# Designing a nanobody against an archaeal ArsR regulator

The target is an ArsR family transcriptional regulator from unclassified Candidatus Bathyarchaeota.

Target sequence: MGRRRLVFDYRSWKARVVAMELTSKLGRAIIGRMREKTYITASQLARDLNAPLPTVLYHLTRLRIAGLVEMYRGYGKRFRPVIYYKLSPSEVVIDLGGEKIERGGEGENRDRGGCDRERRGSKL

Starting nanobody, numbered sequentially along the chain: QVQLVESGGGLVQPGGSLRLSCAASGFTFSRYPMSWVRQAPGEGFEWVSSIFPDGTTEDGDSAKGRFTTSRDDAKNTLYLQMSNLQPEDTGVYYCATRSSVSSGSGTDSWGQGTQVTVSS

In silico complex, binder last:
């Protein structure tokens, strides 16, 4: 509910996506803006960040495939079909594979395959 | 097989209130944004408001300060509480969604509408 966590093995392609997006100035700006407005369209992001729409869509697509962004189909202000994007997790953890105390960690799952859908579906 | 059924419309005096309901079925209601849209006689469609799965709303200019949109995911029902109604609010009110579930011939994202008439 309030804190949703995604955990990626450091060797996974999803960990690589996170690293690349956080290295990108636009990637960080997109994440930052989405923390301020929970549901936002790609066009609004492009306008707010003064960035080309195709470039914003590229970053959103990468974030979505990695599981960091969800898509919601809806209607916009002029009753236009639109897609709203929402940042899914509040935390992303890159698991380096070090020693852990596993006995109390049932709520944490490690991703070894790169694709992980097990963390969705839980709701308040 | 998306079905949306609006109700609660009627005739009210200027300044009056109404609460519209929209019963939804055929899709996982709780996962999709829902919208209210209206059409005045002889006019095009006007977006009234949208509500997202987390309860966040966005209101059109005509709705701000007078209308409240809510959802009850346990009952698969969308609501529009309208207050301080004026004659220009007269029209047919529809609920709408763009769920990922196809429901047929391309008009299935809308209900049949409920008539709201504001006159003395």
């Amino acid at each position: 509910m309030g804190r949703r966590r995604l955990v990626f093995d450091y060797r996974s392609w999803k960990a690589r996506v996170v690293a690349m997006e956080l290295t990108s100035k636009l990637g960080r700006a997109i994440i930052g803006r989405m923390r301020e407005k929970t549901y936002i369209t790609a066009s609004q992001l492009a306008r707010d960040l003064n960035a080309p729409l195709p470039t914003v869509l590229y970053h959103l697509t990468r974030l979505r495939i990695a599981g960091l962004v969800e898509m919601y189909r809806g209607y916009g202000k002029r009753f236009r079909p639109v897609i709203y994007y929402k940042l899914s997790p509040s935390e992303v953890v890159i698991d380096l594979g070090g020693e852990k105390i596993e006995r109390g960690g049932e709520g944490e799952n490690r991703d070894r395959g790169g694709c992980d859908r097990e963390r969705r579906g839980s709701k308040l | 097989q998306v079905q949306l059924v609006e109700s609660g419309g009627g005739l009210v005096q200027p300044g009056g209130s109404l609460r519209l309901s929209c019963a939804a079925s055929g899709f996982t209601f709780s996962r999709y944004p829902m919208s209210w849209v209206r059409q005045a006689p002889g006019e095009g469609f006007e977006w009234v408001s949208s509500i997202f799965p987390d309860g966040t709303t966005e209101d059109g200019d005509s709705a701000k300060g007078r209308f409240t949109t809510s959802r009850d995911d346990a009952k698969n029902t969308l609501y529009l509480q309208m207050s301080n109604l004026q004659p220009e609010d007269t029209g047919v009110y529809y609920c709408a969604t763009r769920s990922s579930v196809s429901s047929g011939s391309g008009t299935d994202s809308w209900g049949q509408g409920t008539q709201v008439t504001v006159s003395s």

All structures and binding effects described here are computed predictions, not measurements.

## CDR2 and its neighbour in CDR3

The first variant is F52M, in the nanobody's CDR2, where the phenylalanine rests against target Y39 and Y84. Compared with the starting design, our initial template, its predicted binding is worse. No reliable bound structure emerges, but a flexible methionine is probably a poor stand-in for a flat ring between two tyrosines.

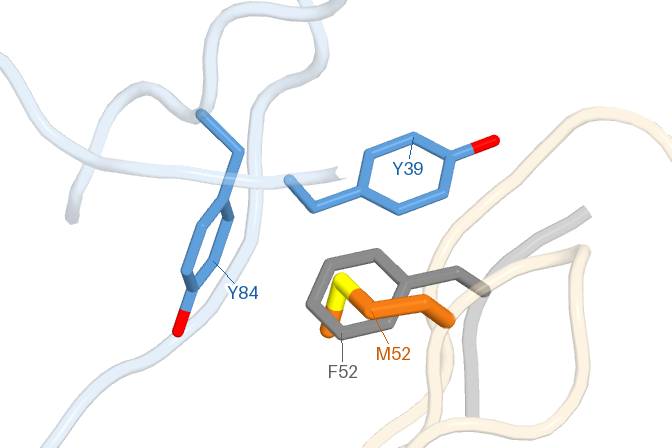
F52M beside target Y39 and Y84, with the old side chain in gray, the new one in orange and target residues in blue. Only one of the repeated predictions is pictured each time, with dashes for its possible hydrogen bonds; some don't hold up in repeat predictions, and the text doesn't count them.

Next door, P53K replaces a proline that touches target Y39 and Y72. The modelled outcome is a loss of binding. The variant cannot be placed with confidence; lysine may be too long and polar here, and the loop may miss proline's rigidity.

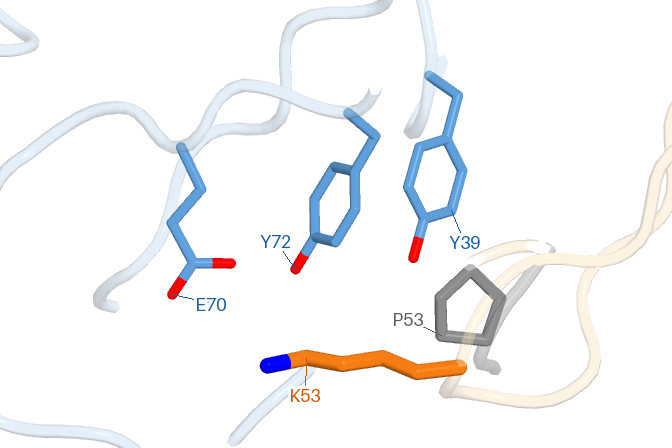
P53K with target Y39, E70 and Y72.

S50N changes a CDR2 serine that only grazes target Y75. What it produces is much tighter predicted binding, and it becomes the template. The asparagine hydrogen-bonds to the backbone of target Y75 and to target Y84, apparently reaching partners that serine is too short for. Nearby, the nanobody's V37 and W47 gain contact with Y75 as its A96 loses it, and its F52 picks up target Y72.

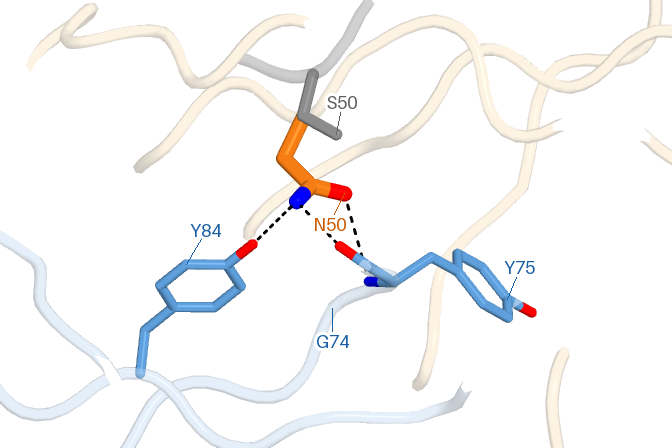
S50N with target G74, Y75 and Y84.

R98N moves to CDR3. The arginine lies along target R73, G74, Y75 and P81 and hydrogen-bonds to the G74 backbone, despite the nearby positive charge of R73. Against the template, the variant is predicted to underperform. Asparagine keeps only the R73 contact, so the lost reach seems to outweigh any relief from repulsion.

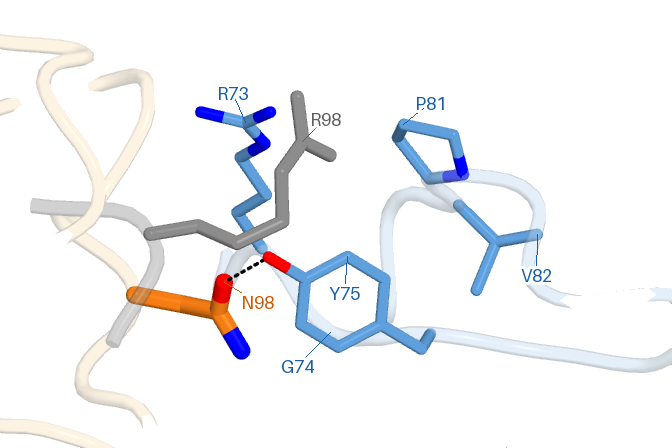
R98N with target R73, G74, Y75, P81 and V82.

F52Y adds a hydroxyl to the CDR2 ring that now touches target Y39, Y72 and Y84. If we introduce it, we can expect far looser binding. There is no dependable complex to inspect, but the site may have neither room nor a partner for the hydroxyl. Together with F52M, this suggests a close fit to phenylalanine.

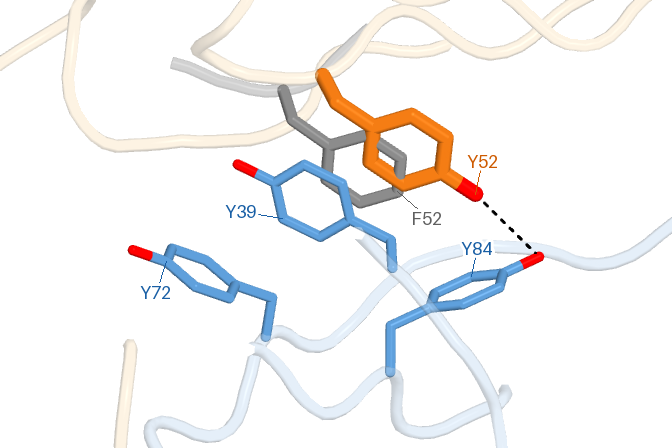
F52Y among target Y39, Y72 and Y84.

R98K keeps the positive charge on the CDR3 side chain that spans target R73 to Y75 and P81. After this substitution, predicted affinity is lower. Lysine touches R73 and P81 but loses G74, hydrogen bond included, and Y75; the nanobody's V37 also comes away from Y75. Charge alone is apparently not enough without arginine's broad, hydrogen-bonding tip.

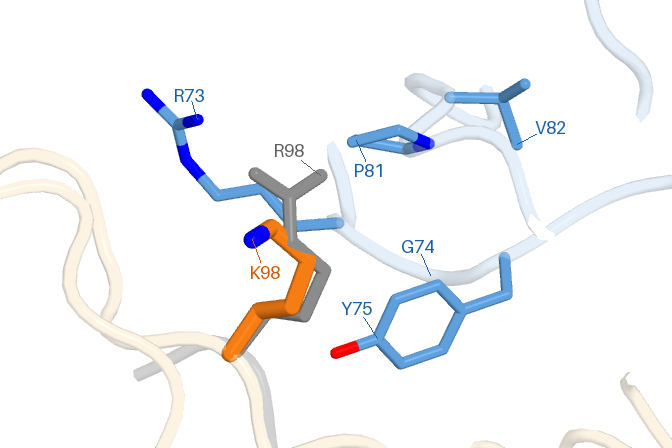
R98K with target R73, G74, Y75, P81 and V82.

N50L swaps the asparagine bonded to target Y75 and Y84 for a nonpolar residue of similar size. Its binding is predicted to be much worse than the template's. No convincing bound arrangement is found. Leucine can make neither hydrogen bond, which suggests that asparagine's advantage comes from its amide as well as its length.

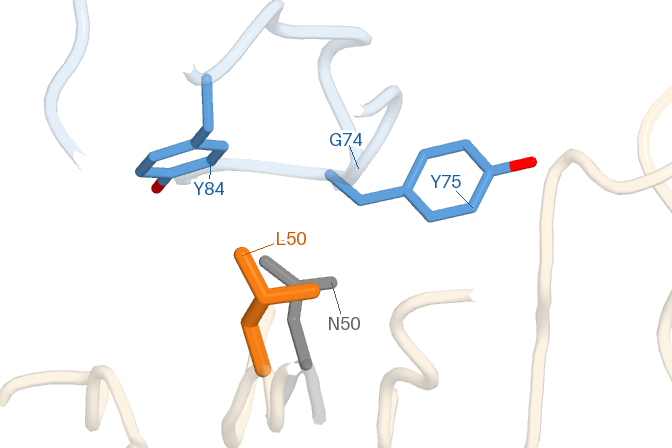
N50L with target G74, Y75 and Y84.

## CDR1 and the edges of the interface

R31L+D54L combines two substitutions. R31 in CDR1 has no lasting contact with the target, while D54 in CDR2 leans on target Y39 and hydrogen-bonds to it. The computed outcome is a large loss, with no trustworthy complex. Removing that hydrogen bond is a plausible cause, but neither substitution is tried alone.

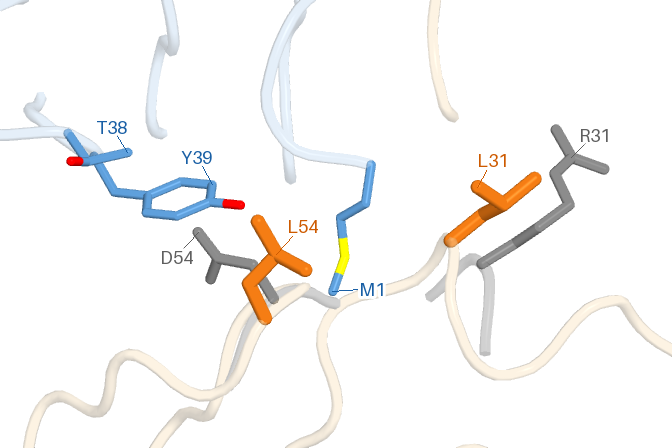
R31L+D54L with target M1, T38 and Y39.

S100L enlarges a CDR3 serine that just brushes target R73. It leaves predicted binding about the same, and the template stays. Leucine makes equally little contact, so its extra nonpolar surface seems to go unused.

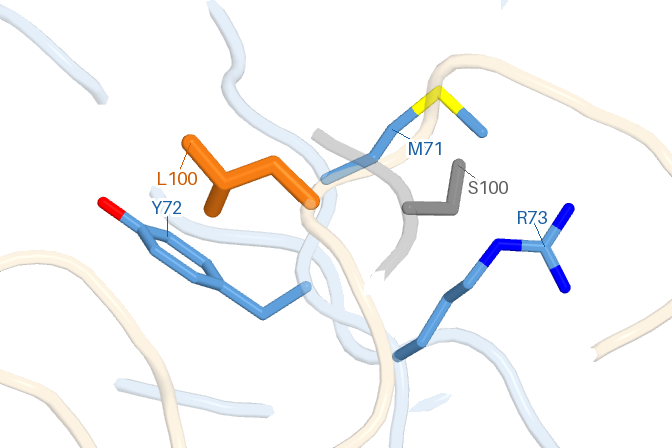
S100L with target M71, Y72 and R73.

P33R replaces the CDR1 proline that sits against target Y72. In the prediction, it falls far behind the template. Its placement is uncertain, but a long, positive side chain may be hard to accommodate so close to target R73 and the nanobody's own R98.

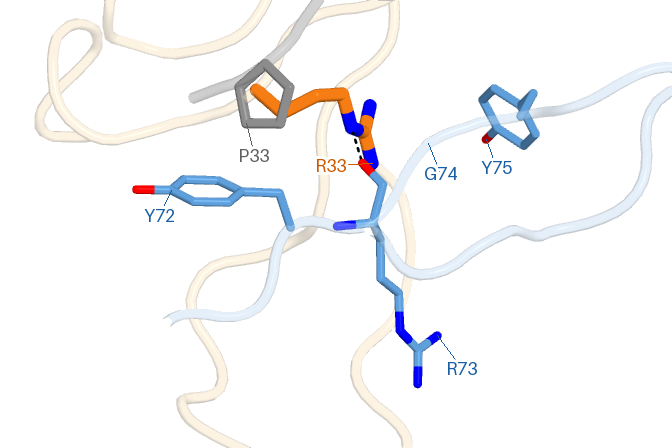
P33R with target Y72, R73, G74 and Y75.

S35R alters a small CDR1 residue that lies against target Y75. With it, the expected result is much looser binding. The model settles on no clear complex; arginine probably crowds the space that Y75 occupies.

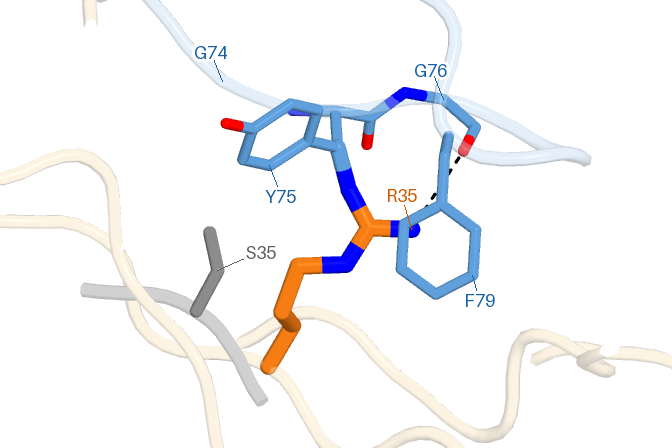
S35R with target G74, Y75, G76 and F79.

P33E+G104Y changes both the proline on target Y72 and a CDR3 glycine that skims target R73. Afterwards, predicted affinity is far lower. The glutamate touches Y72 and R73 and hydrogen-bonds to the R73 backbone, while the tyrosine still hardly meets the target. However, the nanobody shifts: its V37 loses target Y75, and its R98 no longer lies against G74 or Y75. The new contacts seem to cost more valuable ones, though either substitution could be responsible.

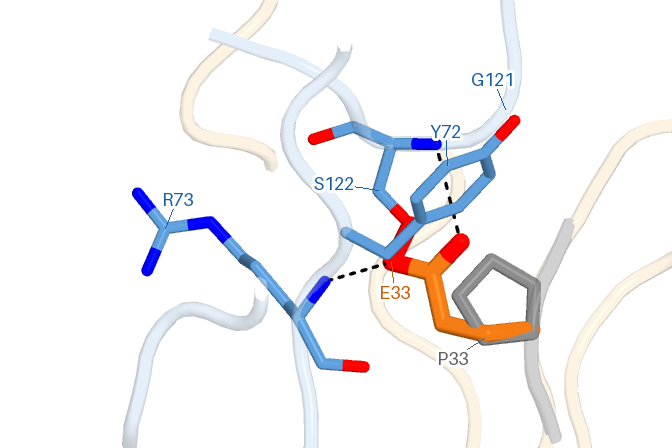
P33E, with the old binder laid onto the new pose, beside target Y72, R73, G121 and S122.

S100E puts a negative charge on the CDR3 position at the fringe of target R73. Its predicted binding is roughly equivalent to the template's, so it is not kept. No salt bridge forms, and contact stays marginal. As with leucine, the position appears too peripheral to matter much.

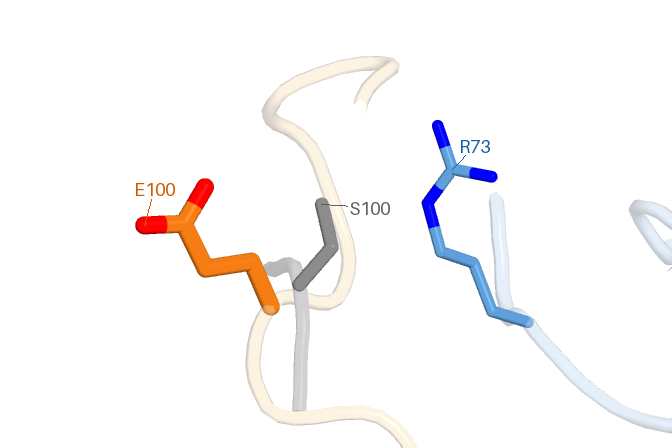
S100E with target R73.

Y32I replaces a CDR1 tyrosine that makes no consistent contact with the target. The modelled outcome is an improvement, and this variant is the new template. Isoleucine makes no steady contact either, but the nanobody's R98 regains a hydrogen bond to the backbone of target V82 that it had in the starting design. The effect may come through loop positioning; the contacts do not show how.

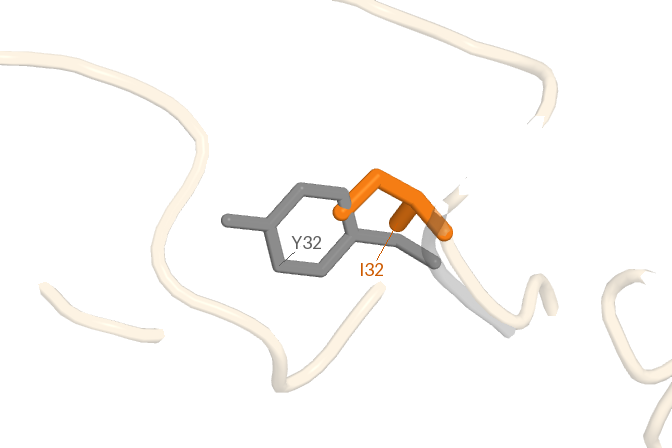
Y32I, with no target residue close enough to be drawn.

## Around the target's Y39 and Y84

E58Y replaces a CDR2 glutamate that forms a salt bridge with target K37 and touches target Y84. Predicted binding is essentially unaltered, and the template stands. Tyrosine gives up the salt bridge, keeps Y84, and both lies against target Y39 and hydrogen-bonds to its backbone. The gains and losses appear to cancel.

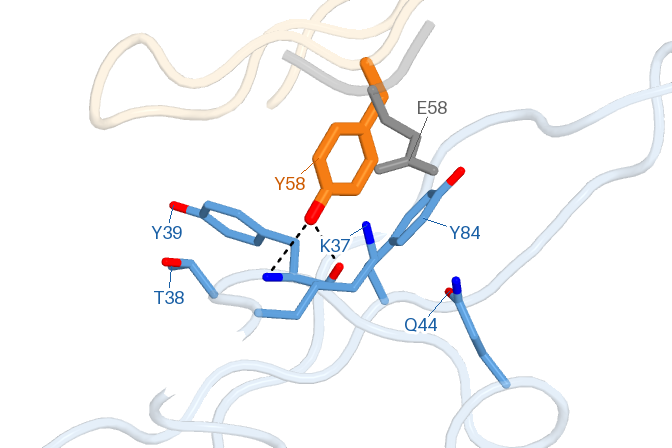
E58Y with target K37, T38, Y39, Q44 and Y84.

P33L+E58Y pairs that replacement of the glutamate by target K37 and Y84 with a change to the CDR1 proline on target Y72. This variant is predicted to outperform the template, and both substitutions are kept. Tyrosine makes the same contacts as before, while leucine reaches target Y72, R73, G74 and Y84. Since E58Y alone is neutral, leucine probably supplies the gain, although it may depend on the tyrosine. It seems to fill space that proline leaves open, without the charge of arginine or glutamate.

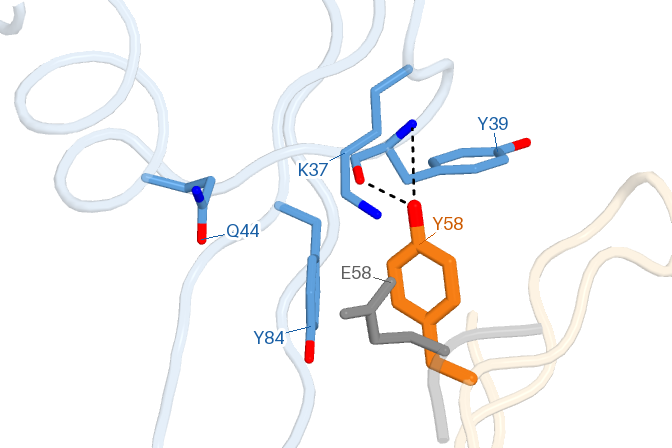
E58Y in the P33L+E58Y variant, with target K37, Y39, Q44 and Y84.

## What this target wants from a binder

The best design is Y32I+P33L+S50N+E58Y, with a confidently modelled interface and predicted binding far better than the start's.

Final sequence: QVQLVESGGGLVQPGGSLRLSCAASGFTFSRILMSWVRQAPGEGFEWVSNIFPDGTTYDGDSAKGRFTTSRDDAKNTLYLQMSNLQPEDTGVYYCATRSSVSSGSGTDSWGQGTQVTVSS

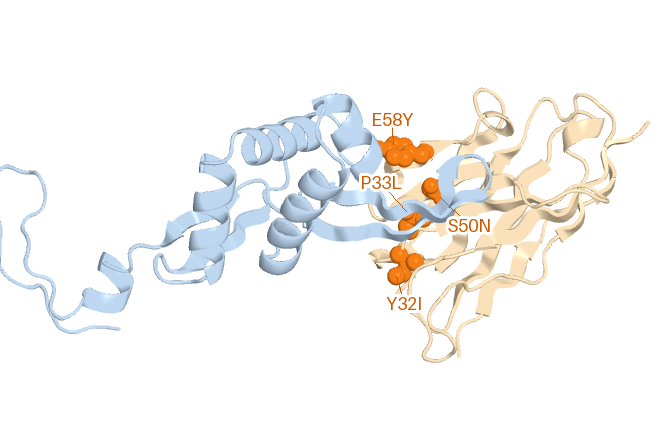
The final complex, with the target in pale blue, the nanobody in pale orange and side chains that differ from the start as orange spheres.

The predictions favor a binder that pairs nonpolar packing on the target's aromatic residues with hydrogen bonds to the backbone of its strands. The clearest preferences are asparagine at nanobody position 50, bridging target Y75 and Y84; phenylalanine at 52, among target Y39, Y72 and Y84; and arginine at 98, bonding to the backbone of target G74 and V82.

Around that core, they favor leucine at 33, isoleucine over tyrosine at 32, and keeping P53, the small S35 and probably D54. Position 58 accepts glutamate or tyrosine, and 100 tolerates both substitutions tried. The framework's V37, F45, W47 and W110 cover target F79 in the final model, though none is varied.

The predictions argue against long positive side chains at 33, 35 and 53, a nonpolar residue at 50, and even conservative swaps at 52 and 98. They also caution against new contacts that come at the expense of the hold on target G74 and Y75.